Editing a minibinder against a DUF3718 protein

The target was the DUF3718 domain-containing protein from Ferrimonas balearica.

Target sequence: MKAVALTAMISLGFIATSQAASVEFVPQDRSTATKLCIAAATMKPMQLRQAIKHQGLTEQSAVRAIDCNDENIATFAARYNPDRRSVRRLGVYAPQGTVTIQEQAQTHSDTPVVIALTGRYR

Starting binder sequence: DMLIILLILLHIMQIIIQIKSLKKRMKVIMKLIKNAKKKQKKLKKEGKNPKEEKDNKELIKELKKLAKRVMMKTMIQIMGHMLILMILIIELHS

This is the structural model for those sequences.
Amino acid sequence: MKAVALTAMISLGFIATSQAASVEFVPQDRSTATKLCIAAATMKPMQLRQAIKHQGLTEQSAVRAIDCNDENIATFAARYNPDRRSVRRLGVYAPQGTVTIQEQAQTHSDTPVVIALTGRYR
Amino acid sequence: DMLIILLILLHIMQIIIQIKSLKKRMKVIMKLIKNAKKKQKKLKKEGKNPKEEKDNKELIKELKKLAKRVMMKTMIQIMGHMLILMILIIELHS
């Protein structure tokens, strides 16, 4: 009885972790803009700030200068970054109406995806 | 008994989902590798952009590393489901 309950809990836990959405970002080049696009989509707030600073930019200048796959980097982060804090940091500097309503827009594709990622300076 | 059978079915479904997901991901990654190799051949032939040639060569390395990582993660997930299935089948027969 206890062994079956333990097995069921392990089984259900493993299934739950297997169902987590997994988006893989594949850089198309090694440019600074592409590196920051990956950072915007994946990093927590302090890591993101440090990545931007390491490239010689501020959060404001990055949002103003960089598009990720033809989207503003802040909008791109809102689409893919699971950490709402990082999305909010970039959203502060986004053009009006690009990010604030997207806090609810964690729409998930039913398919895990590999996304080819190209950063471009505007 | 019902619970065990349900768990077996759920794990089988997860294995199928993981295999289908792996096929989709590898198809995209292999296409990107193919495109990068084609670009590398063109850059080598022209010989005008040594920085771009080096950057593209490193991109190919990163893409191959990504493919290995995706394969490894998915195979570990499938192995985990297969091990739990074996345990559940043993429990069903005992």

Every structure and outcome here was predicted by computer, and none was tested at the bench.

The first step was Q14→W/R25→S/V70→G. On the binder's first helix, Q14 lay against target I15, while R25 hydrogen-bonded to target S22 and touched V114. On the second helix, V70 met target E24. The edited interface was plausibly less stable than that of the parent, meaning the best design so far, so the edits were dropped. No reliable bound structure emerged, though glycine may have loosened the second helix.

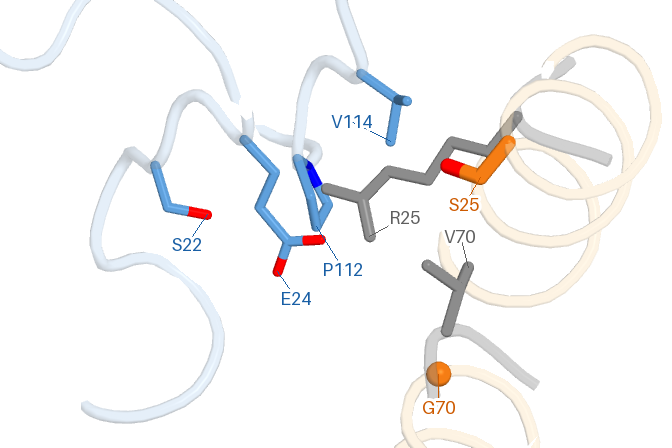
R25→S and V70→G, with old side chains gray, new ones orange, and target S22, E24, P112 and V114 blue. Throughout, dashed lines are the polar contacts of just the one model drawn; some don't hold up in repeat predictions, and the text doesn't count them.

The next step, H11→W/R25→S, paired the same serine with a change at binder H11, which hydrogen-bonded to target S11 and rested against I15. Set against the parent, this variant was inferior in predicted binding. Its placement was uncertain, but tryptophan may have been too large for the histidine's site.

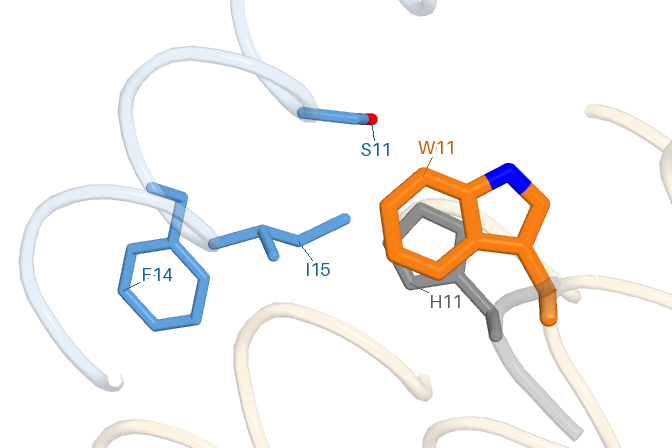
H11→W beside target S11, F14 and I15.

In K24→G/H81→F/E91→H, binder K24 had only grazed target T111. H81 had sat against target F14 and I15 with a hydrogen bond to S18, and E91 had hydrogen-bonded to target T7. The edits rendered the binder less potent in the prediction, with no dependable arrangement to inspect. Phenylalanine cannot make histidine's hydrogen bond, which was one possible cost.

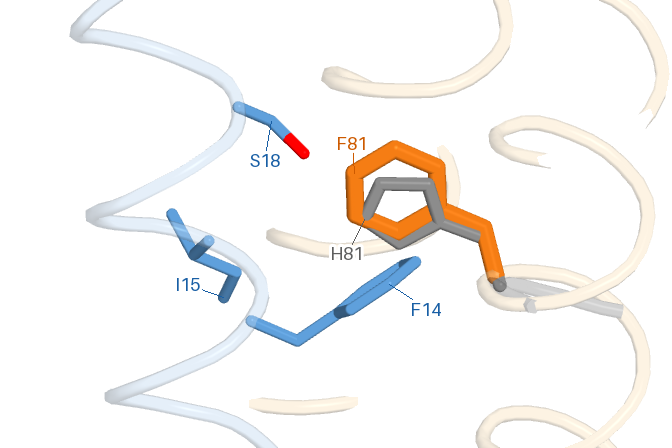
H81→F beside target F14, I15 and S18.

Then came Q18→S/V28→Y/I84→L. Binder Q18 hydrogen-bonded to the backbone of target S18, V28 touched V114 on a target strand, and I84 covered target S11 and F14. The interface afterward was plausibly as stable as before, and the parent stayed. The modelled complex was too uncertain to show how the new side chains fitted.

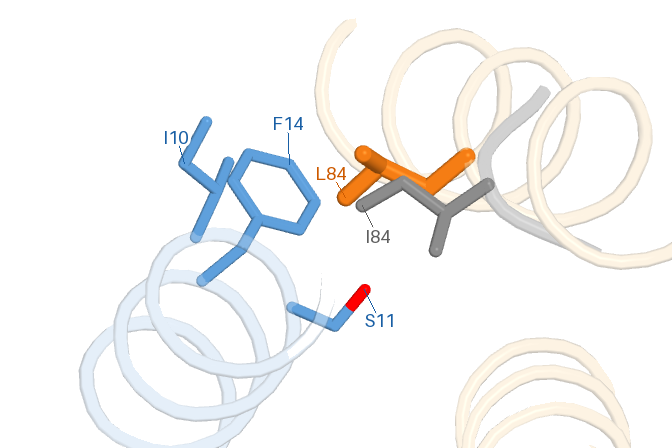
I84→L beside target I10, S11 and F14.

L10→K/I84→V/L88→I changed three hydrophobic binder residues facing the target helix: L10 against I15, I84 against S11 and F14, and L88 just reaching T7 and S11. Compared with the parent, predicted binding was inferior. The new contacts could not be trusted, but a charged lysine beside the nonpolar target I15 was a reasonable suspect.

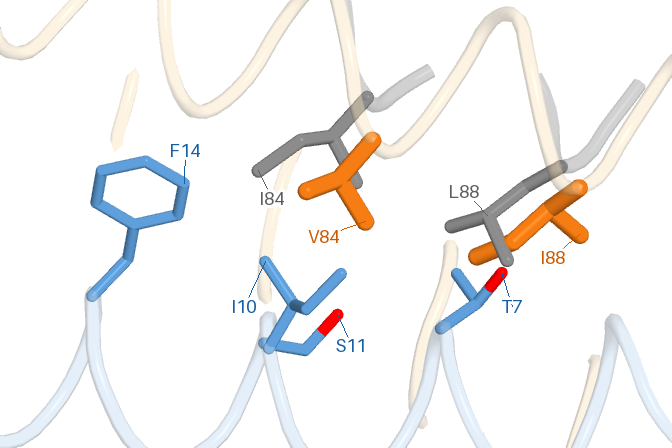
I84→V and L88→I beside target T7, I10, S11 and F14.

H11→R/L59→N replaced the binder histidine at target S11 and I15, along with a leucine lying on the target loop at P27 and Q28. This left the binder less potent in the calculation, and without a well-defined position. Arginine may have been too long for the serine hydrogen bond, or asparagine too small and polar to cover the loop.

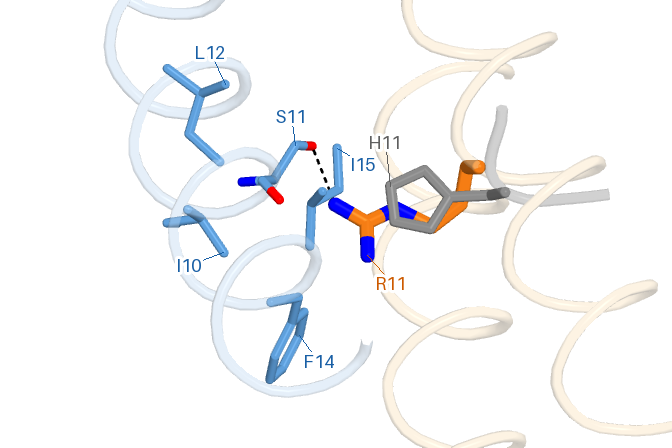
H11→R beside target S11, L12, F14 and I15.

In A36→S/L66→I, binder A36 had no lasting contact with the target, and L66 touched V26 on a target strand. The resulting interface was plausibly far more stable, and this design became the parent. I66 now spanned target E24, V26 and P27. Nearby, binder R69 formed a salt bridge with target E24, L32 reached target Q28 and L59 reached target R30, although L63 eased away from target V26. Isoleucine branches closer to the backbone than leucine, a shape that may have seated the helix better on the strand. S36 still made no regular contact, but its share could not be separated.

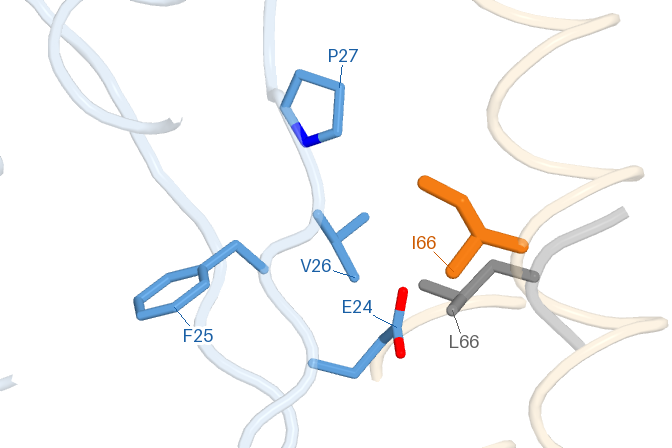
L66→I beside target E24, F25, V26 and P27.

Next was L32→S/K39→R/E91→H. In this parent, binder L32 touched target V26 and Q28, K39 had no consistent partner, and E91 lay against target V4. Set against the parent, the variant showed superior predicted binding, and all three edits were carried forward. S32 hydrogen-bonded to target Q28, which R39 brushed. H91 lay across target A3, V4 and T7 and hydrogen-bonded to T7. A small hydroxyl may have suited the polar loop residue, while histidine offered both a flat packing surface and a partner for threonine. No edit could be credited alone.

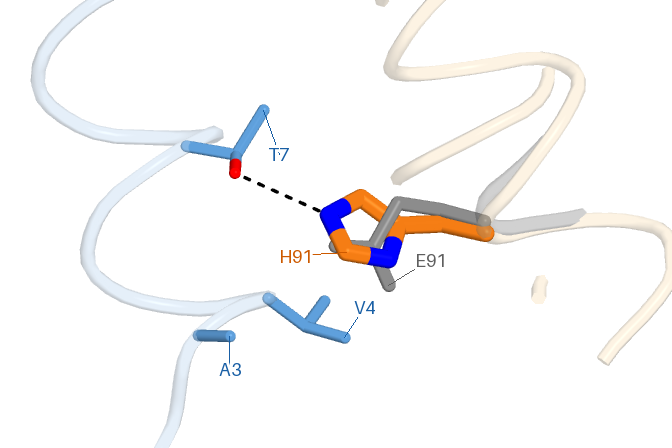
E91→H beside target A3, V4 and T7.

S32→L/G80→V/H91→L replaced the binder's hydrogen-bonding partners for target Q28 and T7, plus a glycine that skimmed target F14. The edits were predicted to render the binder less potent and were set aside. L32 touched target V26, Q28 and A116, and both V80 and Q77 met target F14. However, L91 kept only target T7, and binder L88 lost its packing there. The added hydrophobic contact apparently did not repay the missing hydrogen bonds and coverage.

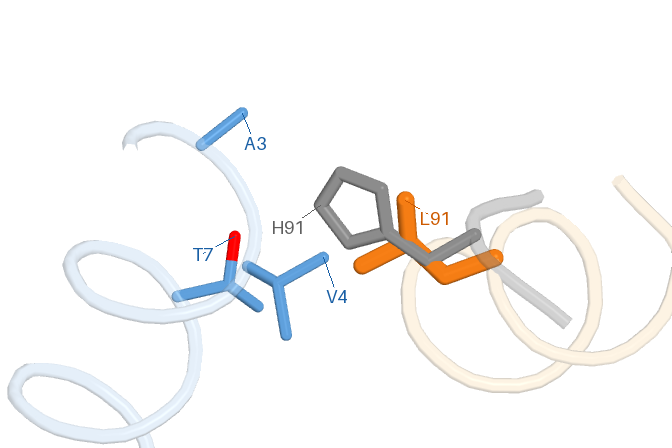
H91→L beside target A3, V4 and T7.

D55→Y/I66→L altered a binder aspartate at the fringe of target R30 and the isoleucine spanning target E24, V26 and P27. The interface was plausibly far less stable. Y55 still only grazed target R30, whereas L66 retreated to target V26 alone. Binder R25, I29 and L59 also lost contacts with target V113, V114 and Q28, respectively. This again suggested that side-chain shape at position 66 helped seat the whole region, though the tyrosine might have contributed.

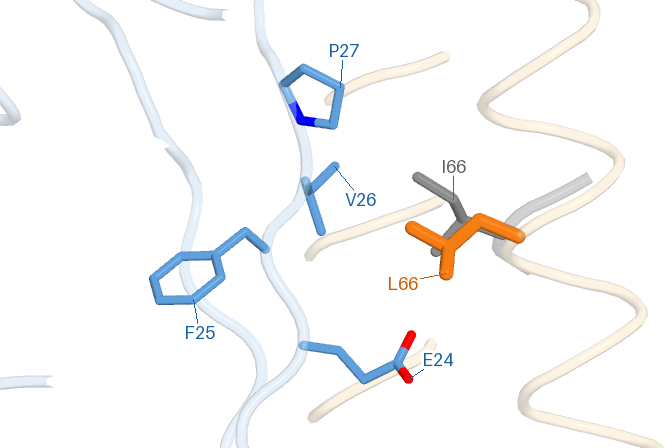
I66→L beside target E24, F25, V26 and P27.

H11→N/V28→Y/H91→Y involved three patches: binder H11 at target S11 and I15, V28 at target V114, and H91 at target A3, V4 and T7. Against the parent, computed binding was far inferior. Yet N11 kept the hydrogen bond to target S11, Y91 kept the histidine's contacts, and Y28 added target V26. Elsewhere, binder L7 left target S11, I29 left target V114, and S32 lost its bond to target Q28. The bulky Y28 may have displaced its neighbours, although it was not tested alone.

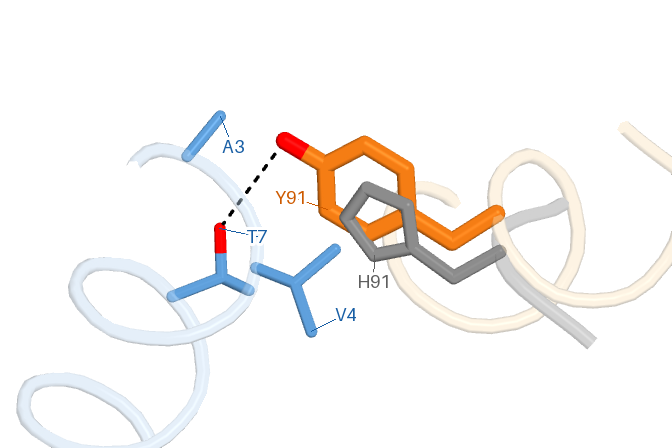
H91→Y beside target A3, V4 and T7.

In L7→Q/Q18→I/L63→F, binder L7 had covered target A8, S11 and L12, Q18 had bonded to the backbone of target S18, and L63 had lightly met target V26 and P27. The edits made the binder less potent in the prediction. Q7 hydrogen-bonded to the backbone of target A8 but gave up S11 and L12, and I18 found no stable partner. F63 settled on target V26 and P27 as binder L59 lost P27, and the salt bridge to target R30 passed from binder E62 to D55. Losing leucine's broad nonpolar contact at position 7 was one likely cost.

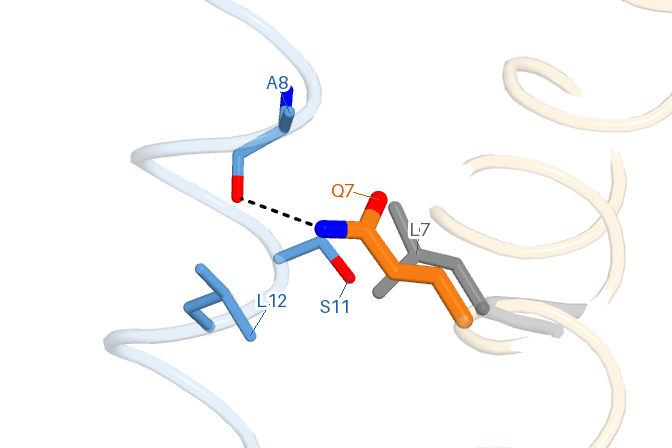
L7→Q beside target A8, S11 and L12.

L59→D/G80→F/H91→M changed the binder leucine lying along target P27 through R30, the glycine near target F14, and the histidine at target A3, V4 and T7. The interface was plausibly much less stable, and no trustworthy placement emerged. Aspartate may have been especially unwelcome, since it removed hydrophobic surface and put a like charge near target D29.

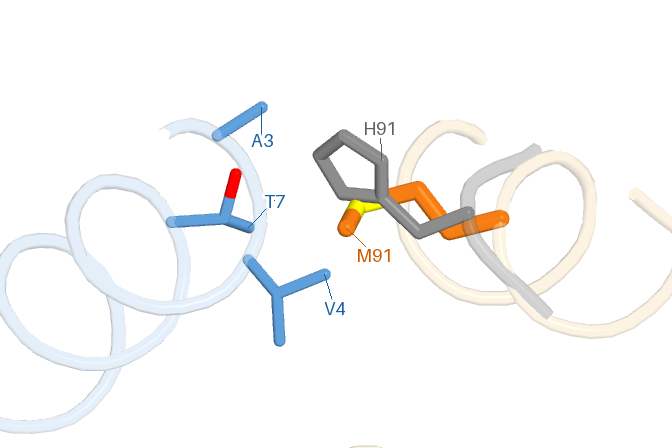
H91→M beside target A3, V4 and T7.

With Q18→S/I29→D, the binder residues in question had bonded to the backbone of target S18 and leaned on target V114, respectively. Set beside the parent, the variant was far inferior in expected binding. Its contacts were unresolved. Since Q18→S had appeared earlier in a neutral combination, the likelier cause was a charge placed against the target's hydrophobic valine.

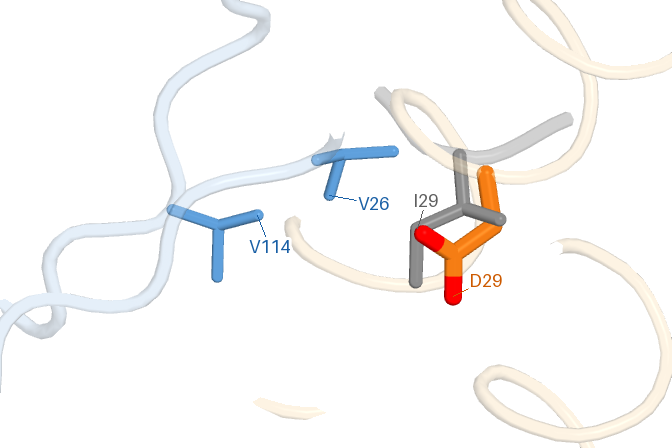
I29→D beside target V26 and V114.

Q18→I/E52→K/M72→K replaced that same glutamine and two binder residues with no persistent target contact. The edits rendered the binder neither more nor less potent in the calculation, so the parent was retained. None of the new side chains engaged the target steadily, while binder I87 picked up target T7. The hydrogen bond from Q18 therefore seemed dispensable.

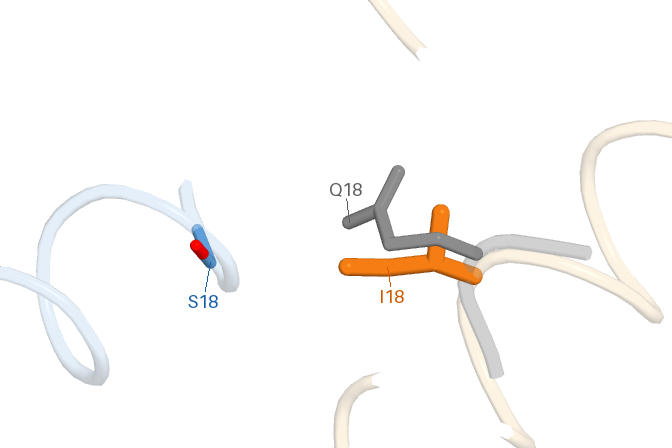
Q18→I beside target S18.

In L59→Q/I84→W, binder L59 had covered the target loop from P27 to R30, and I84 had rested on target S11 and F14. The new interface was plausibly less stable. Q59 hydrogen-bonded to the backbone of target P27 but packed only against D29 and R30, and binder D55 gained a salt bridge to R30. W84 spread over target T7, I10, S11 and F14, while binder H11, L88 and H91 lost packing against target S11, T7 and A3, respectively. The large ring may have gained its contacts by crowding others out.

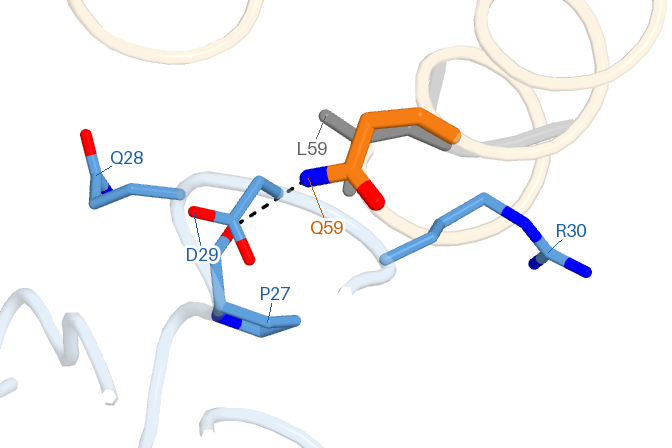
L59→Q beside target P27, Q28, D29 and R30.

L63→G/H91→E changed a binder leucine at the edge of target V26 and P27, and the histidine covering target A3, V4 and T7. Predicted binding was indistinguishable from the parent's, and the edits were not kept. E91 held only target T7, hydrogen bond included. Binder D55 took over the salt bridge to target R30 from E62, which now touched target P27, and I66 lost target E24. The histidine's wider coverage thus appeared unnecessary, at least in this combination.

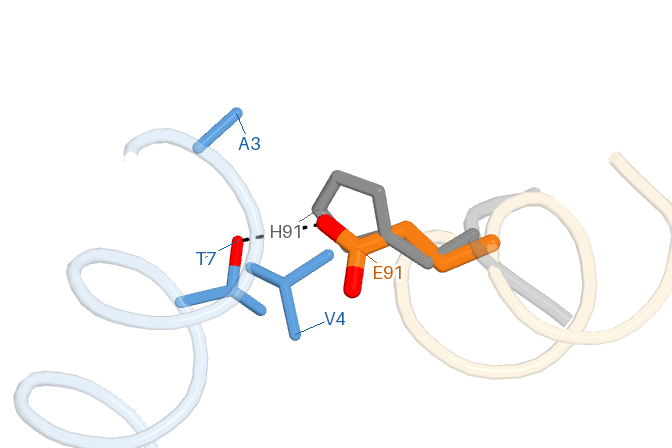
H91→E beside target A3, V4 and T7.

Q77→H/I87→L concerned two marginal contacts, binder Q77 near target F14 and S18, and I87 near target T7. The edits left the binder's predicted potency about the same, and the parent stayed. H77 packed against target F14 and S18 and hydrogen-bonded to S18, while L87 remained peripheral. Meanwhile binder Q14 lost target I15 and Q18 lost its bond to target S18, so gains and losses may have cancelled.

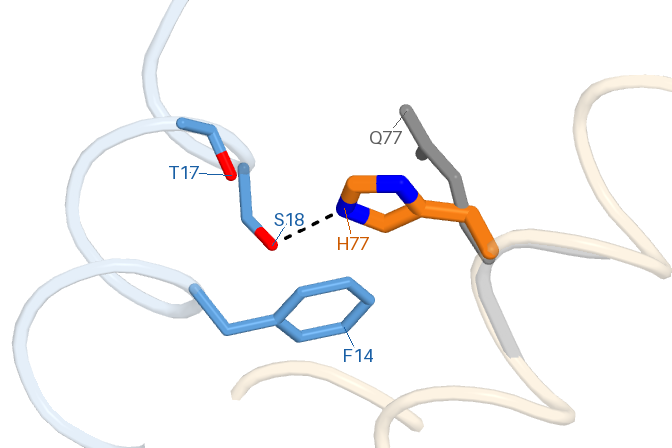
Q77→H beside target F14, T17 and S18.

The best design overall came from the eighth step and carried L32→S/A36→S/K39→R/L66→I/E91→H. It was predicted to bind far better than the start, with a confidently modelled interface.

Final binder sequence: DMLIILLILLHIMQIIIQIKSLKKRMKVIMKSIKNSKKRQKKLKKEGKNPKEEKDNKELIKELKKIAKRVMMKTMIQIMGHMLILMILIIHLHS

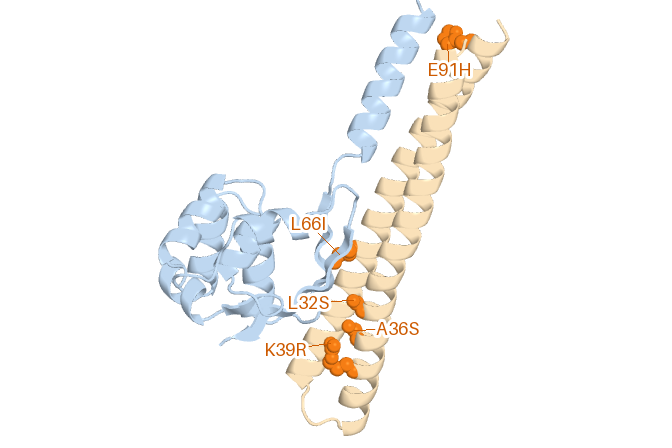
The whole final complex, with the target pale blue, the binder pale orange, and side chains that differ from the start as orange spheres.

So what did this target want from a binder? Along its helix, the predictions favored medium-sized hydrophobic side chains at binder positions 7, 10, 84 and 88, interspersed with partners for the target's hydroxyls: H11 for S11, H81 for S18, and histidine or perhaps glutamate at 91 for T7. At the target's strands and loop, they favored isoleucine at binder position 66, leucine at 59, and compact nonpolar residues at 28 and 29 against target V114. Around these sat binder S32, bonding to target Q28, and salt bridges from R69 to target E24 and from an acidic residue to target R30.

Binder positions 18 and 63 seemed more forgiving. The combinations to avoid, by these predictions, put charged or polar residues at 7, 10, 29 or 59, replaced H11, returned leucine to 66, or added bulk that came with lost contacts nearby. Because the edits always came in groups, each of these preferences remained an inference.